A phenylalanine sits near the end of a helix, just before the chain turns into a loop, and side chains from both halves of an antibody gather around its ring. It belongs to our target, an antitoxin SocA-like Panacea domain-containing protein from Lachnospiraceae. The binder is an antibody Fv. Every structure and binding effect here comes from computation, and none from a laboratory measurement.

The target sequence: MIYSALNIAKYVVTFCFKRGNPISNLQLQKILYYIQGYSLALRDEEAFDEEIVAWQYGPVIKAVYDFFSIYAAMPIENSFRIEIEDQEFEKMIRVIALDKMNIPVWKLVEQTHNEAPWKYTTELFGMGSVIPKEYIRRYFKEKCI

The starting binder: VH: EVQLVESGGGLIQPGGSLRLSCAASGFTVSDYLLSWVRQAPGKGLEWVSVIQPYDITNYADSVKGRFTISRDNSKNTLYLQMSSLRAEDTAVYYCARVFRFNMDYWGQGTMVTVSS VL: DIQMTQSPFTLSASVGDRVTITCRASQSIGNNLNWYQQKPGKAPKLLIYAATSLRSGVPSRFSGSESGTDFTLTISSLQPEDFATYYCQQQSTTTATFGQGTKVEIK

The predicted pose of the binder on its target:
Amino acid sequence: MIYSALNIAKYVVTFCFKRGNPISNLQLQKILYYIQGYSLALRDEEAFDEEIVAWQYGPVIKAVYDFFSIYAAMPIENSFRIEIEDQEFEKMIRVIALDKMNIPVWKLVEQTHNEAPWKYTTELFGMGSVIPKEYIRRYFKEKCI
Amino acid sequence: EVQLVESGGGLIQPGGSLRLSCAASGFTVSDYLLSWVRQAPGKGLEWVSVIQPYDITNYADSVKGRFTISRDNSKNTLYLQMSSLRAEDTAVYYCARVFRFNMDYWGQGTMVTVSS
Amino acid sequence: DIQMTQSPFTLSASVGDRVTITCRASQSIGNNLNWYQQKPGKAPKLLIYAATSLRSGVPSRFSGSESGTDFTLTISSLQPEDFATYYCQQQSTTTATFGQGTKVEIK
């Protein structure tokens, strides 16, 4: 099942906020990148259709970034009513969010800069290029095995 | 410095097989995009195939199913395995490195002639 | 599939002339358009990438421009060493397409 990246984002920010650990826009982008990666590796399907681009500050989904841009660099203290009907997918989202939500944004950025999908994309195609989905899939399959 | 050297060209009969090699130096083939481009005598350039990191490959329709691009990381070498060769495959075959959406380094080419 | 239509196929010019070669993409390709020079018996050489960017070491008399899906290569003052065939080329992450080529003949 493919979901909107924005709806997954709204779910993630709500989950983190209700747990007393609201996240910034850039942290959200990294968490969404990991959700897509683990979905491709563990479920053999995309979490969302939207492209991920290799920005200076790591992988970004532009539409999601723009939606939350009003928060600038501040934590997103907001709640949304979003249902994820696939219970296994919802569980995966929660696990990834829990794992990443306490990592400082600059550490997450540094981590993504050292991962092949962002690194190959920026080195071979240039900053701002779309990260090929197959680079993401292959990288995360290697991590899971 | 980046260098690419093709080899393995020659005369082959229609239906035959031939493997081209492209020895690379100055960079690691497994970390880059590499492409084969051919040029029939007196004709223009025609893209043939590409290989990317993770061995992701793509082919021109004219060679799909007959040609296989591959690499040997221990030898830093790109290959083009050609089978079911036809007269229209007669060309000089170049290997080129693809970087930032352009082919920045080319080899000198190797000639393949398919003739009865 | 993206097609690149290049014109003219052949042109003759004198040393010092301004030469313009055009290339049209069958659909929008942004600035992912390159120009290559090929001399007889030699491999192609990249001149211009990203439609307008001159490769290091290429003389400043060469320039590229873009307007929508139309691209041009201009040689502002043709030199004897510019006798060659010129190709435009679109490059994606999975494919590439070359124009048919333009042979520049010097009188």

Numbering runs sequentially along each chain. Binder residues are marked heavy or light, and unmarked residues belong to the target. The phenylalanine is F125, and the mostly helical site around it includes Y120, E123 and L124, along with a second stretch from E134 to E142. Each round makes an edit to the incumbent, the best design so far.

## Round 1: heavy F101

Heavy F101, in CDR-H3, rests against the target's F125. What does heavy F101→G do to binding?

Prediction: Negative, and strongly so.

The variant cannot be placed on the target with confidence. Glycine removes the ring and makes the backbone more flexible, so it probably costs both a hydrophobic contact and some of the loop's shape.

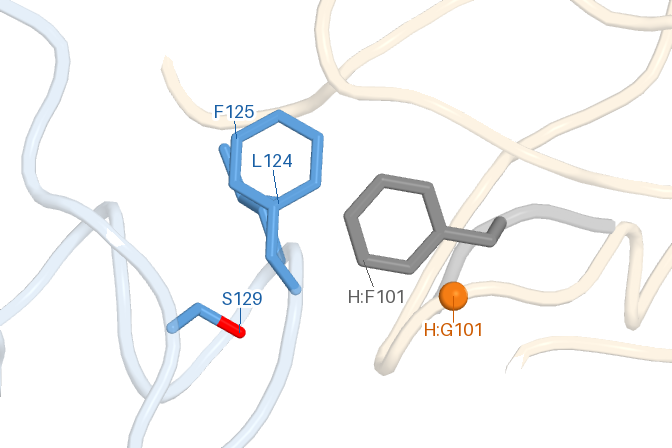
Heavy F101→G beside L124, F125 and S129, with the old side chain in gray, the new one in orange and target residues in blue. Dashes in these pictures mark polar contacts in a single prediction; the description keeps to bonds found in a majority of the models.

## Round 2: heavy P53

Heavy P53, in CDR-H2, nestles against Y120 and L124. Would a colleague be right to expect weaker binding from heavy P53→Y?

Prediction: Yes, much weaker.

No dependable binding arrangement emerges. Proline is compact and restrains the backbone, and tyrosine likely gives up that restraint while crowding a snug spot.

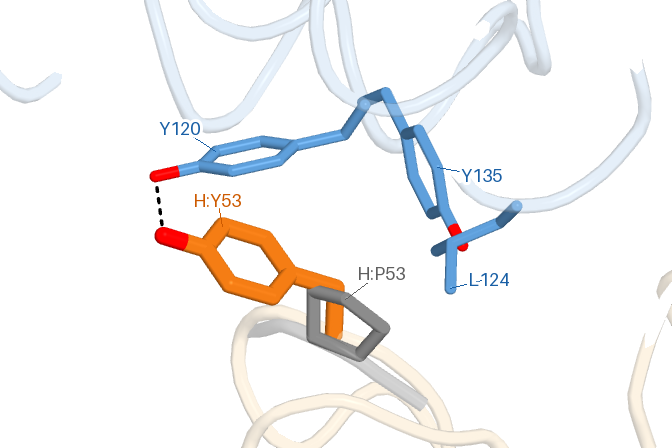
Heavy P53→Y with target Y120, L124 and Y135.

## Round 3: heavy R100

Heavy R100, in CDR-H3, hydrogen-bonds to the backbone of T122 and E123 and lies along L124, F125 and G126. Its own backbone bonds to that of L124. Is binding preserved, improved or reduced after heavy R100→N?

Prediction: Greatly reduced.

The model no longer settles on a complex. Helix ends like this one expose backbone carbonyls, which suit arginine's long, positively charged side chain. Asparagine can donate hydrogen bonds too, but probably cannot reach.

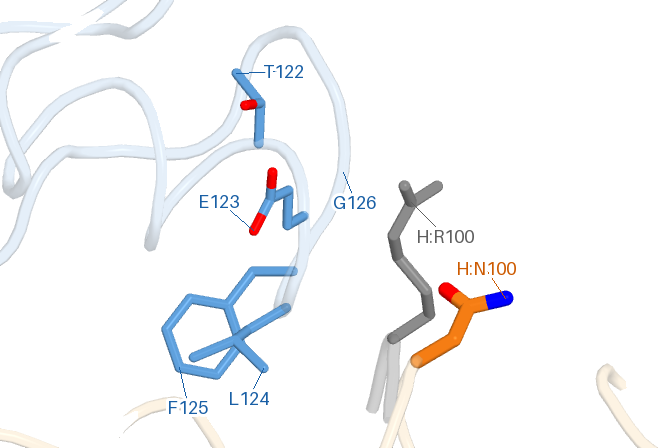
Heavy R100→N next to the target stretch from T122 to G126.

## Round 4: heavy I56

Heavy I56, in CDR-H2, leans on E134 and Y135. What is the effect of heavy I56→Q?

Prediction: Sharply negative.

The binder's position becomes uncertain. Isoleucine offers a firm, nonpolar surface to the tyrosine ring and the glutamate's carbon stem, and flexible, polar glutamine is likely a poor substitute.

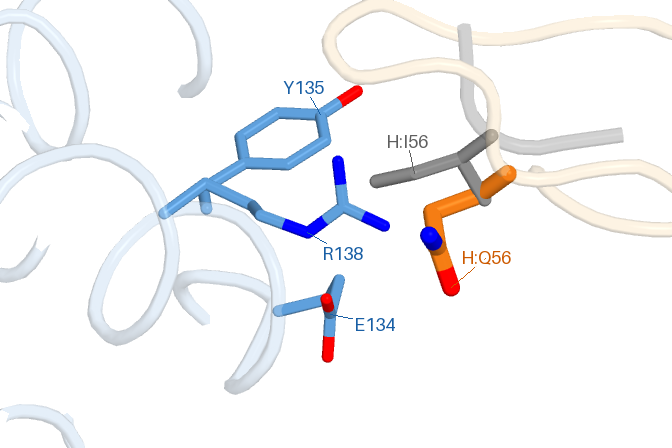
Heavy I56→Q near target E134, Y135 and R138.

## Round 5: heavy S30

Heavy S30, in CDR-H1, only grazes Y120. Is it true that heavy S30→D binds more poorly than the incumbent?

Prediction: Yes, it is weaker.

There is no reliable complex to inspect, and so faint an original contact explains little. A new negative charge right beside heavy D31, which hydrogen-bonds to Y120, may unsettle the loop.

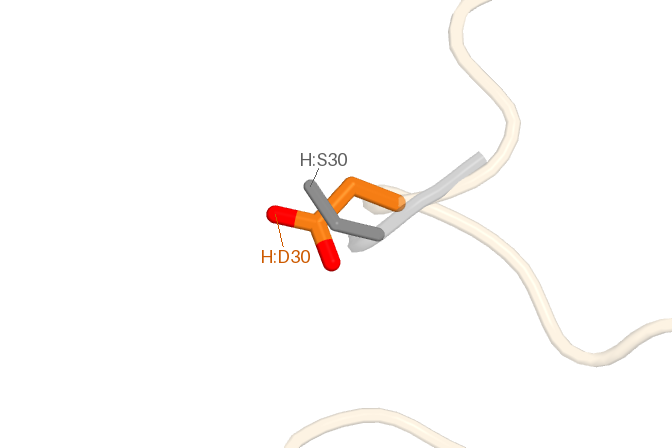
Heavy S30→D, with no target residue near enough to draw.

## Round 6: heavy L33

Heavy L33, in CDR-H1, is another neighbor of F125. Does heavy L33→T preserve, improve or reduce binding?

Prediction: It reduces binding severely.

The variant finds no convincing fit. Threonine is shorter and more polar than leucine, so it plausibly leaves a gap beside the target's aromatic ring.

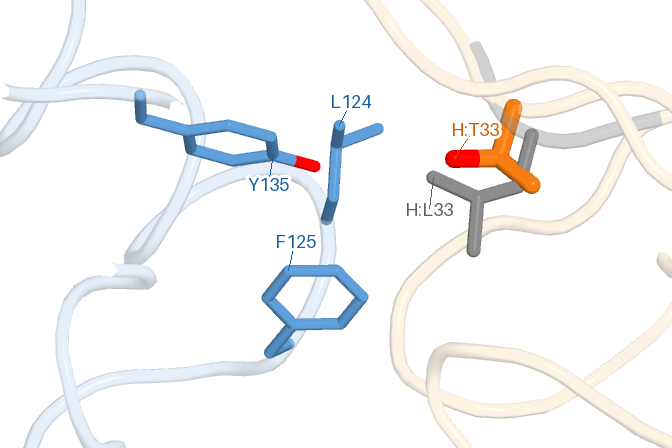
Heavy L33→T with target L124, F125 and Y135.

## Round 7: heavy F99

Heavy F99, in CDR-H3, sits against L124. How does heavy F99→Y affect binding?

Prediction: Positively.

The ring keeps its contact with L124, and the residue now also touches E123 and hydrogen-bonds to it. Tyrosine's hydroxyl is a good donor for glutamate, so the gain probably comes from adding a polar bond without sacrificing the hydrophobic contact. The edit joins the incumbent.

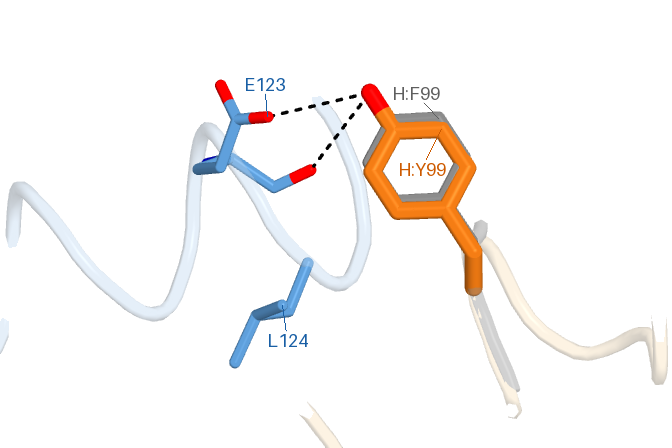
Heavy F99→Y beside target E123 and L124.

## Round 8: heavy Y99

Heavy Y99 now spans L124 and E123, with a hydrogen bond to the latter. Suppose a colleague says heavy Y99→S weakens binding. Are they right?

Prediction: Yes, and the loss is large.

The modelled complex is no longer trustworthy. Serine has a hydroxyl, but no ring to cover L124 or carry that hydroxyl out to E123. The ring appears to be the foundation here, and the hydrogen bond a bonus. Tyrosine stays.

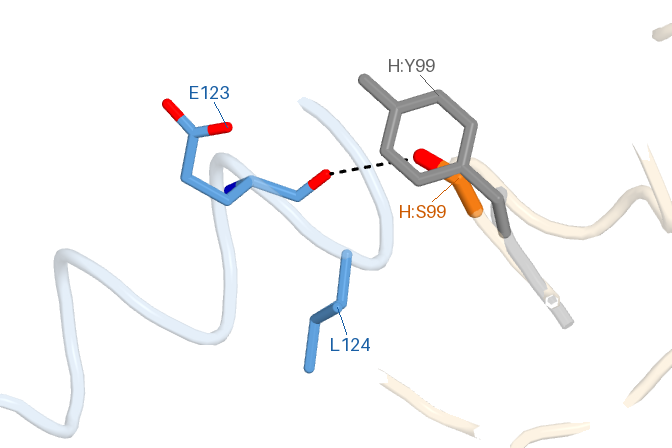
Heavy Y99→S beside target E123 and L124.

## Round 9: heavy Y54

Heavy Y54, in CDR-H2, lies among A116, Y120, Y135, R138, Y139 and E142, and makes a backbone hydrogen bond with R138. Is binding preserved, improved or reduced following heavy Y54→P?

Prediction: Reduced, by a wide margin.

No clear docking position remains. Proline cannot fill the space of a large ring that bridges both stretches of the site, and a second proline directly after heavy P53 may also distort the loop.

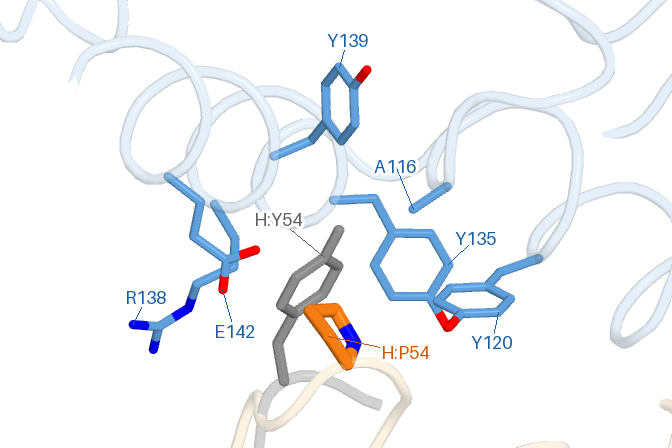
Heavy Y54→P among target A116, Y120, Y135, R138, Y139 and E142.

## Round 10: heavy R100

Heavy R100 still bonds to the backbone of T122, E123 and L124 and runs past F125 and G126. What effect does heavy R100→I have?

Prediction: A strongly negative one.

The variant's placement is unresolved. Isoleucine is hydrophobic, but its side chain cannot donate hydrogen bonds. Taken with asparagine, it suggests that this position needs both length and a polar tip.

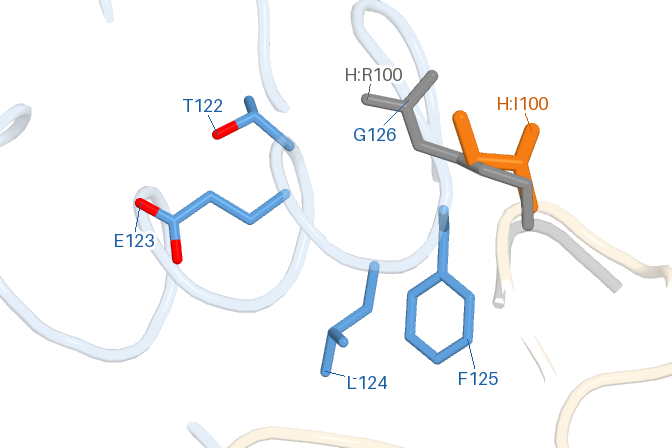
Heavy R100→I alongside target T122, E123, L124, F125 and G126.

## Round 11: light N32

Light N32, in CDR-L1, has no consistent contact with the target. Would you agree that light N32→R binds more poorly than the incumbent?

Prediction: No, it binds more strongly.

The arginine makes no lasting contact either, although heavy P53 picks up one with Y135. A small shift in the binder's seating could be involved, but the contacts do not establish a cause. The edit is carried forward.

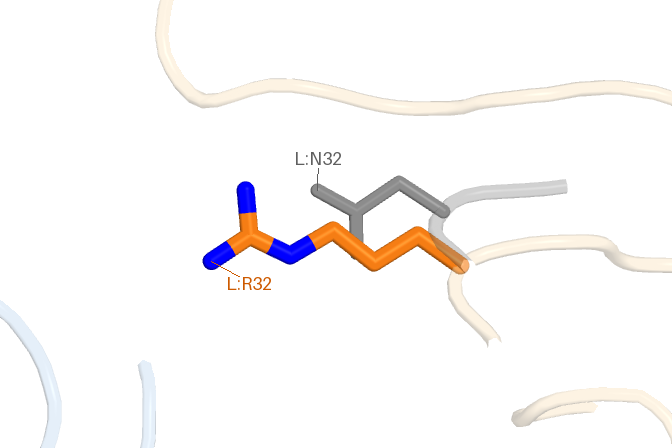
Light N32→R, with the target too distant to appear.

## Round 12: light T94

Light T94, in CDR-L3, does not regularly touch the target, though its neighbor light T93 meets F125. Does light T94→N leave binding preserved, improved or reduced?

Prediction: Improved.

Asparagine also stays off the target, so the contacts leave this gain unexplained. It may favor a loop shape that positions light T93 well. The incumbent takes on this edit too.

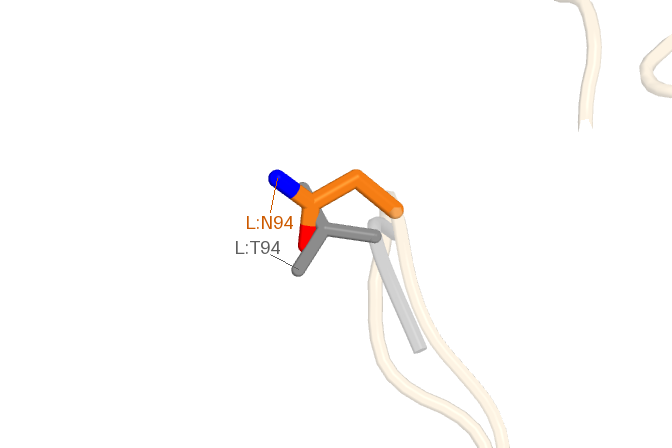
Light T94→N, with no target residue in drawing range.

## Round 13: heavy Y54

Heavy Y54 remains tucked among Y120, Y135, R138, Y139 and E142. What is the effect of heavy Y54→D?

Prediction: Negative, heavily so.

The model cannot dock this variant convincingly. Aspartate could in principle pair with R138, but it would also sit near the like-charged E142. As with proline, the simplest reading is that the pocket misses its large aromatic ring.

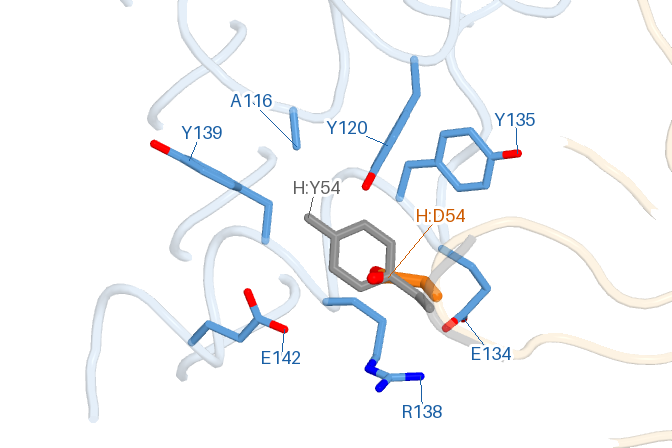
Heavy Y54→D laid onto the earlier design's pose, near target residues including Y120, Y135, R138, Y139 and E142.

## Round 14: heavy P53

Heavy P53 continues to sit against Y120 and L124. A colleague suspects that heavy P53→D weakens binding. Is that so?

Prediction: Yes, it is far weaker.

The binding geometry is again in doubt. Aspartate is much smaller than tyrosine, so bulk alone cannot explain both losses. Proline's rigid backbone and compact, nonpolar surface probably matter together.

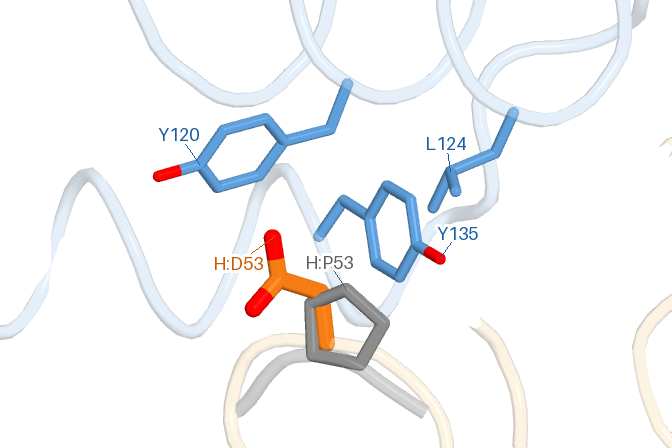
Heavy P53→D with target Y120, L124 and Y135.

## Round 15: heavy N102

Heavy N102, in CDR-H3, makes no sustained contact with the target. Is binding preserved, improved or reduced with heavy N102→S?

Prediction: Preserved.

Serine does not engage the target either, and one small polar residue seems to serve about as well as the other. With no clear gain, the incumbent keeps asparagine.

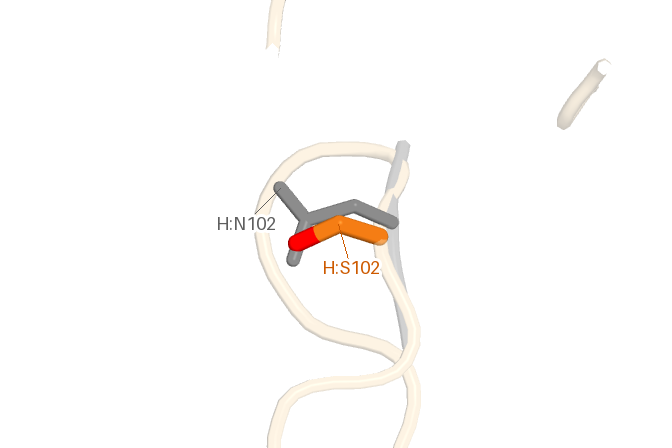
Heavy N102→S, with no target residue close enough to show.

## Round 16: heavy F101

Heavy F101 still meets F125. How does heavy F101→Y affect binding?

Prediction: Negatively.

Tyrosine keeps the F125 contact, but heavy D31 loses both its hydrogen bond and its close contact with Y120, and heavy L33 loses a contact it has been making with L124. The hydroxyl gains no bond to the target and may nudge the binder out of alignment. Alongside the glycine result, this points to a need for a plain, nonpolar ring.

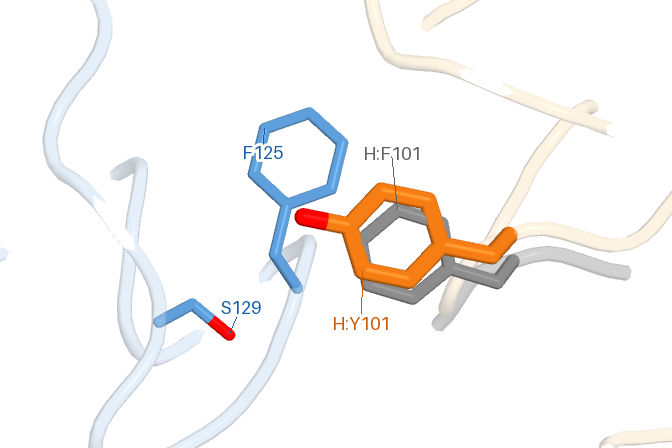
Heavy F101→Y near target F125 and S129.

## Round 17: heavy M103

Heavy M103, in CDR-H3, has no persistent target contact. Is it true that heavy M103→L binds more poorly than the incumbent?

Prediction: No, binding is comparable.

Leucine likewise stays out of the interface, and as a hydrophobic residue of similar size it probably fills the same role within the antibody. The incumbent is unchanged.

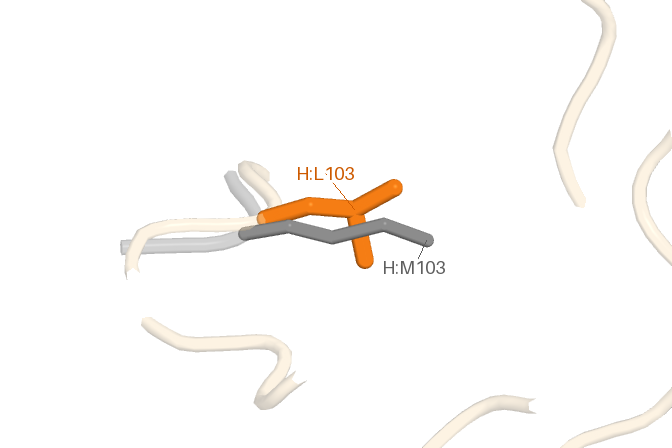
Heavy M103→L, with no target residue near enough to include.

## What this target wants

The best design carries heavy F99→Y / light N32→R / light T94→N. It is predicted to bind far better than the start, with moderate confidence in the modelled interface.

Its sequence: VH: EVQLVESGGGLIQPGGSLRLSCAASGFTVSDYLLSWVRQAPGKGLEWVSVIQPYDITNYADSVKGRFTISRDNSKNTLYLQMSSLRAEDTAVYYCARVYRFNMDYWGQGTMVTVSS VL: DIQMTQSPFTLSASVGDRVTITCRASQSIGNRLNWYQQKPGKAPKLLIYAATSLRSGVPSRFSGSESGTDFTLTISSLQPEDFATYYCQQQSTNTATFGQGTKVEIK

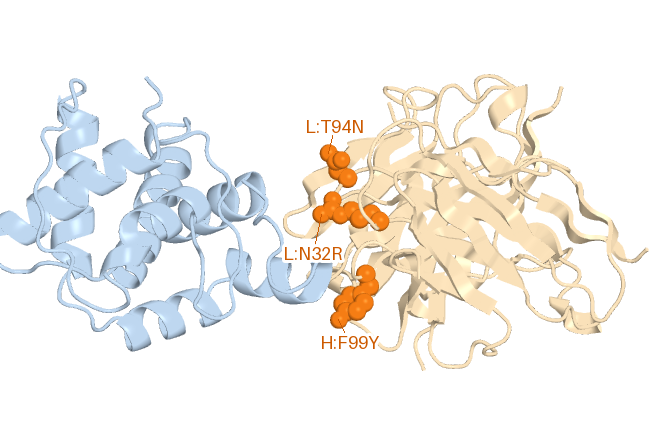
The whole final complex, with the target in pale blue, the binder in pale orange and the side chains that differ from the start as orange spheres.

The predictions favor a close hydrophobic fit around L124 and F125, with leucine at heavy 33 and phenylalanine at heavy 101. Beside that patch, they favor tyrosine at heavy 99 to reach E123, and arginine at heavy 100 to bond with the backbone at the helix end. In CDR-H2 they favor rigid proline at heavy 53, a large aromatic ring at heavy 54 and nonpolar isoleucine at heavy 56. Heavy D31 and heavy Q52 add hydrogen bonds to Y120 and Y135, and heavy Y32 and light T93 border the hydrophobic patch, though no round tests these positions.

Away from direct contact, light R32 and light N94 help for reasons that remain unclear, while heavy 102 and 103 tolerate conservative edits. The predictions argue against shrinking the main contact residues, replacing heavy P53, making the nonpolar contacts polar or placing aspartate at heavy 30. Even a hydroxyl depends on its setting: it is favored at heavy 99, where E123 can accept a hydrogen bond, and disfavored at heavy 101, where it finds no partner on the target.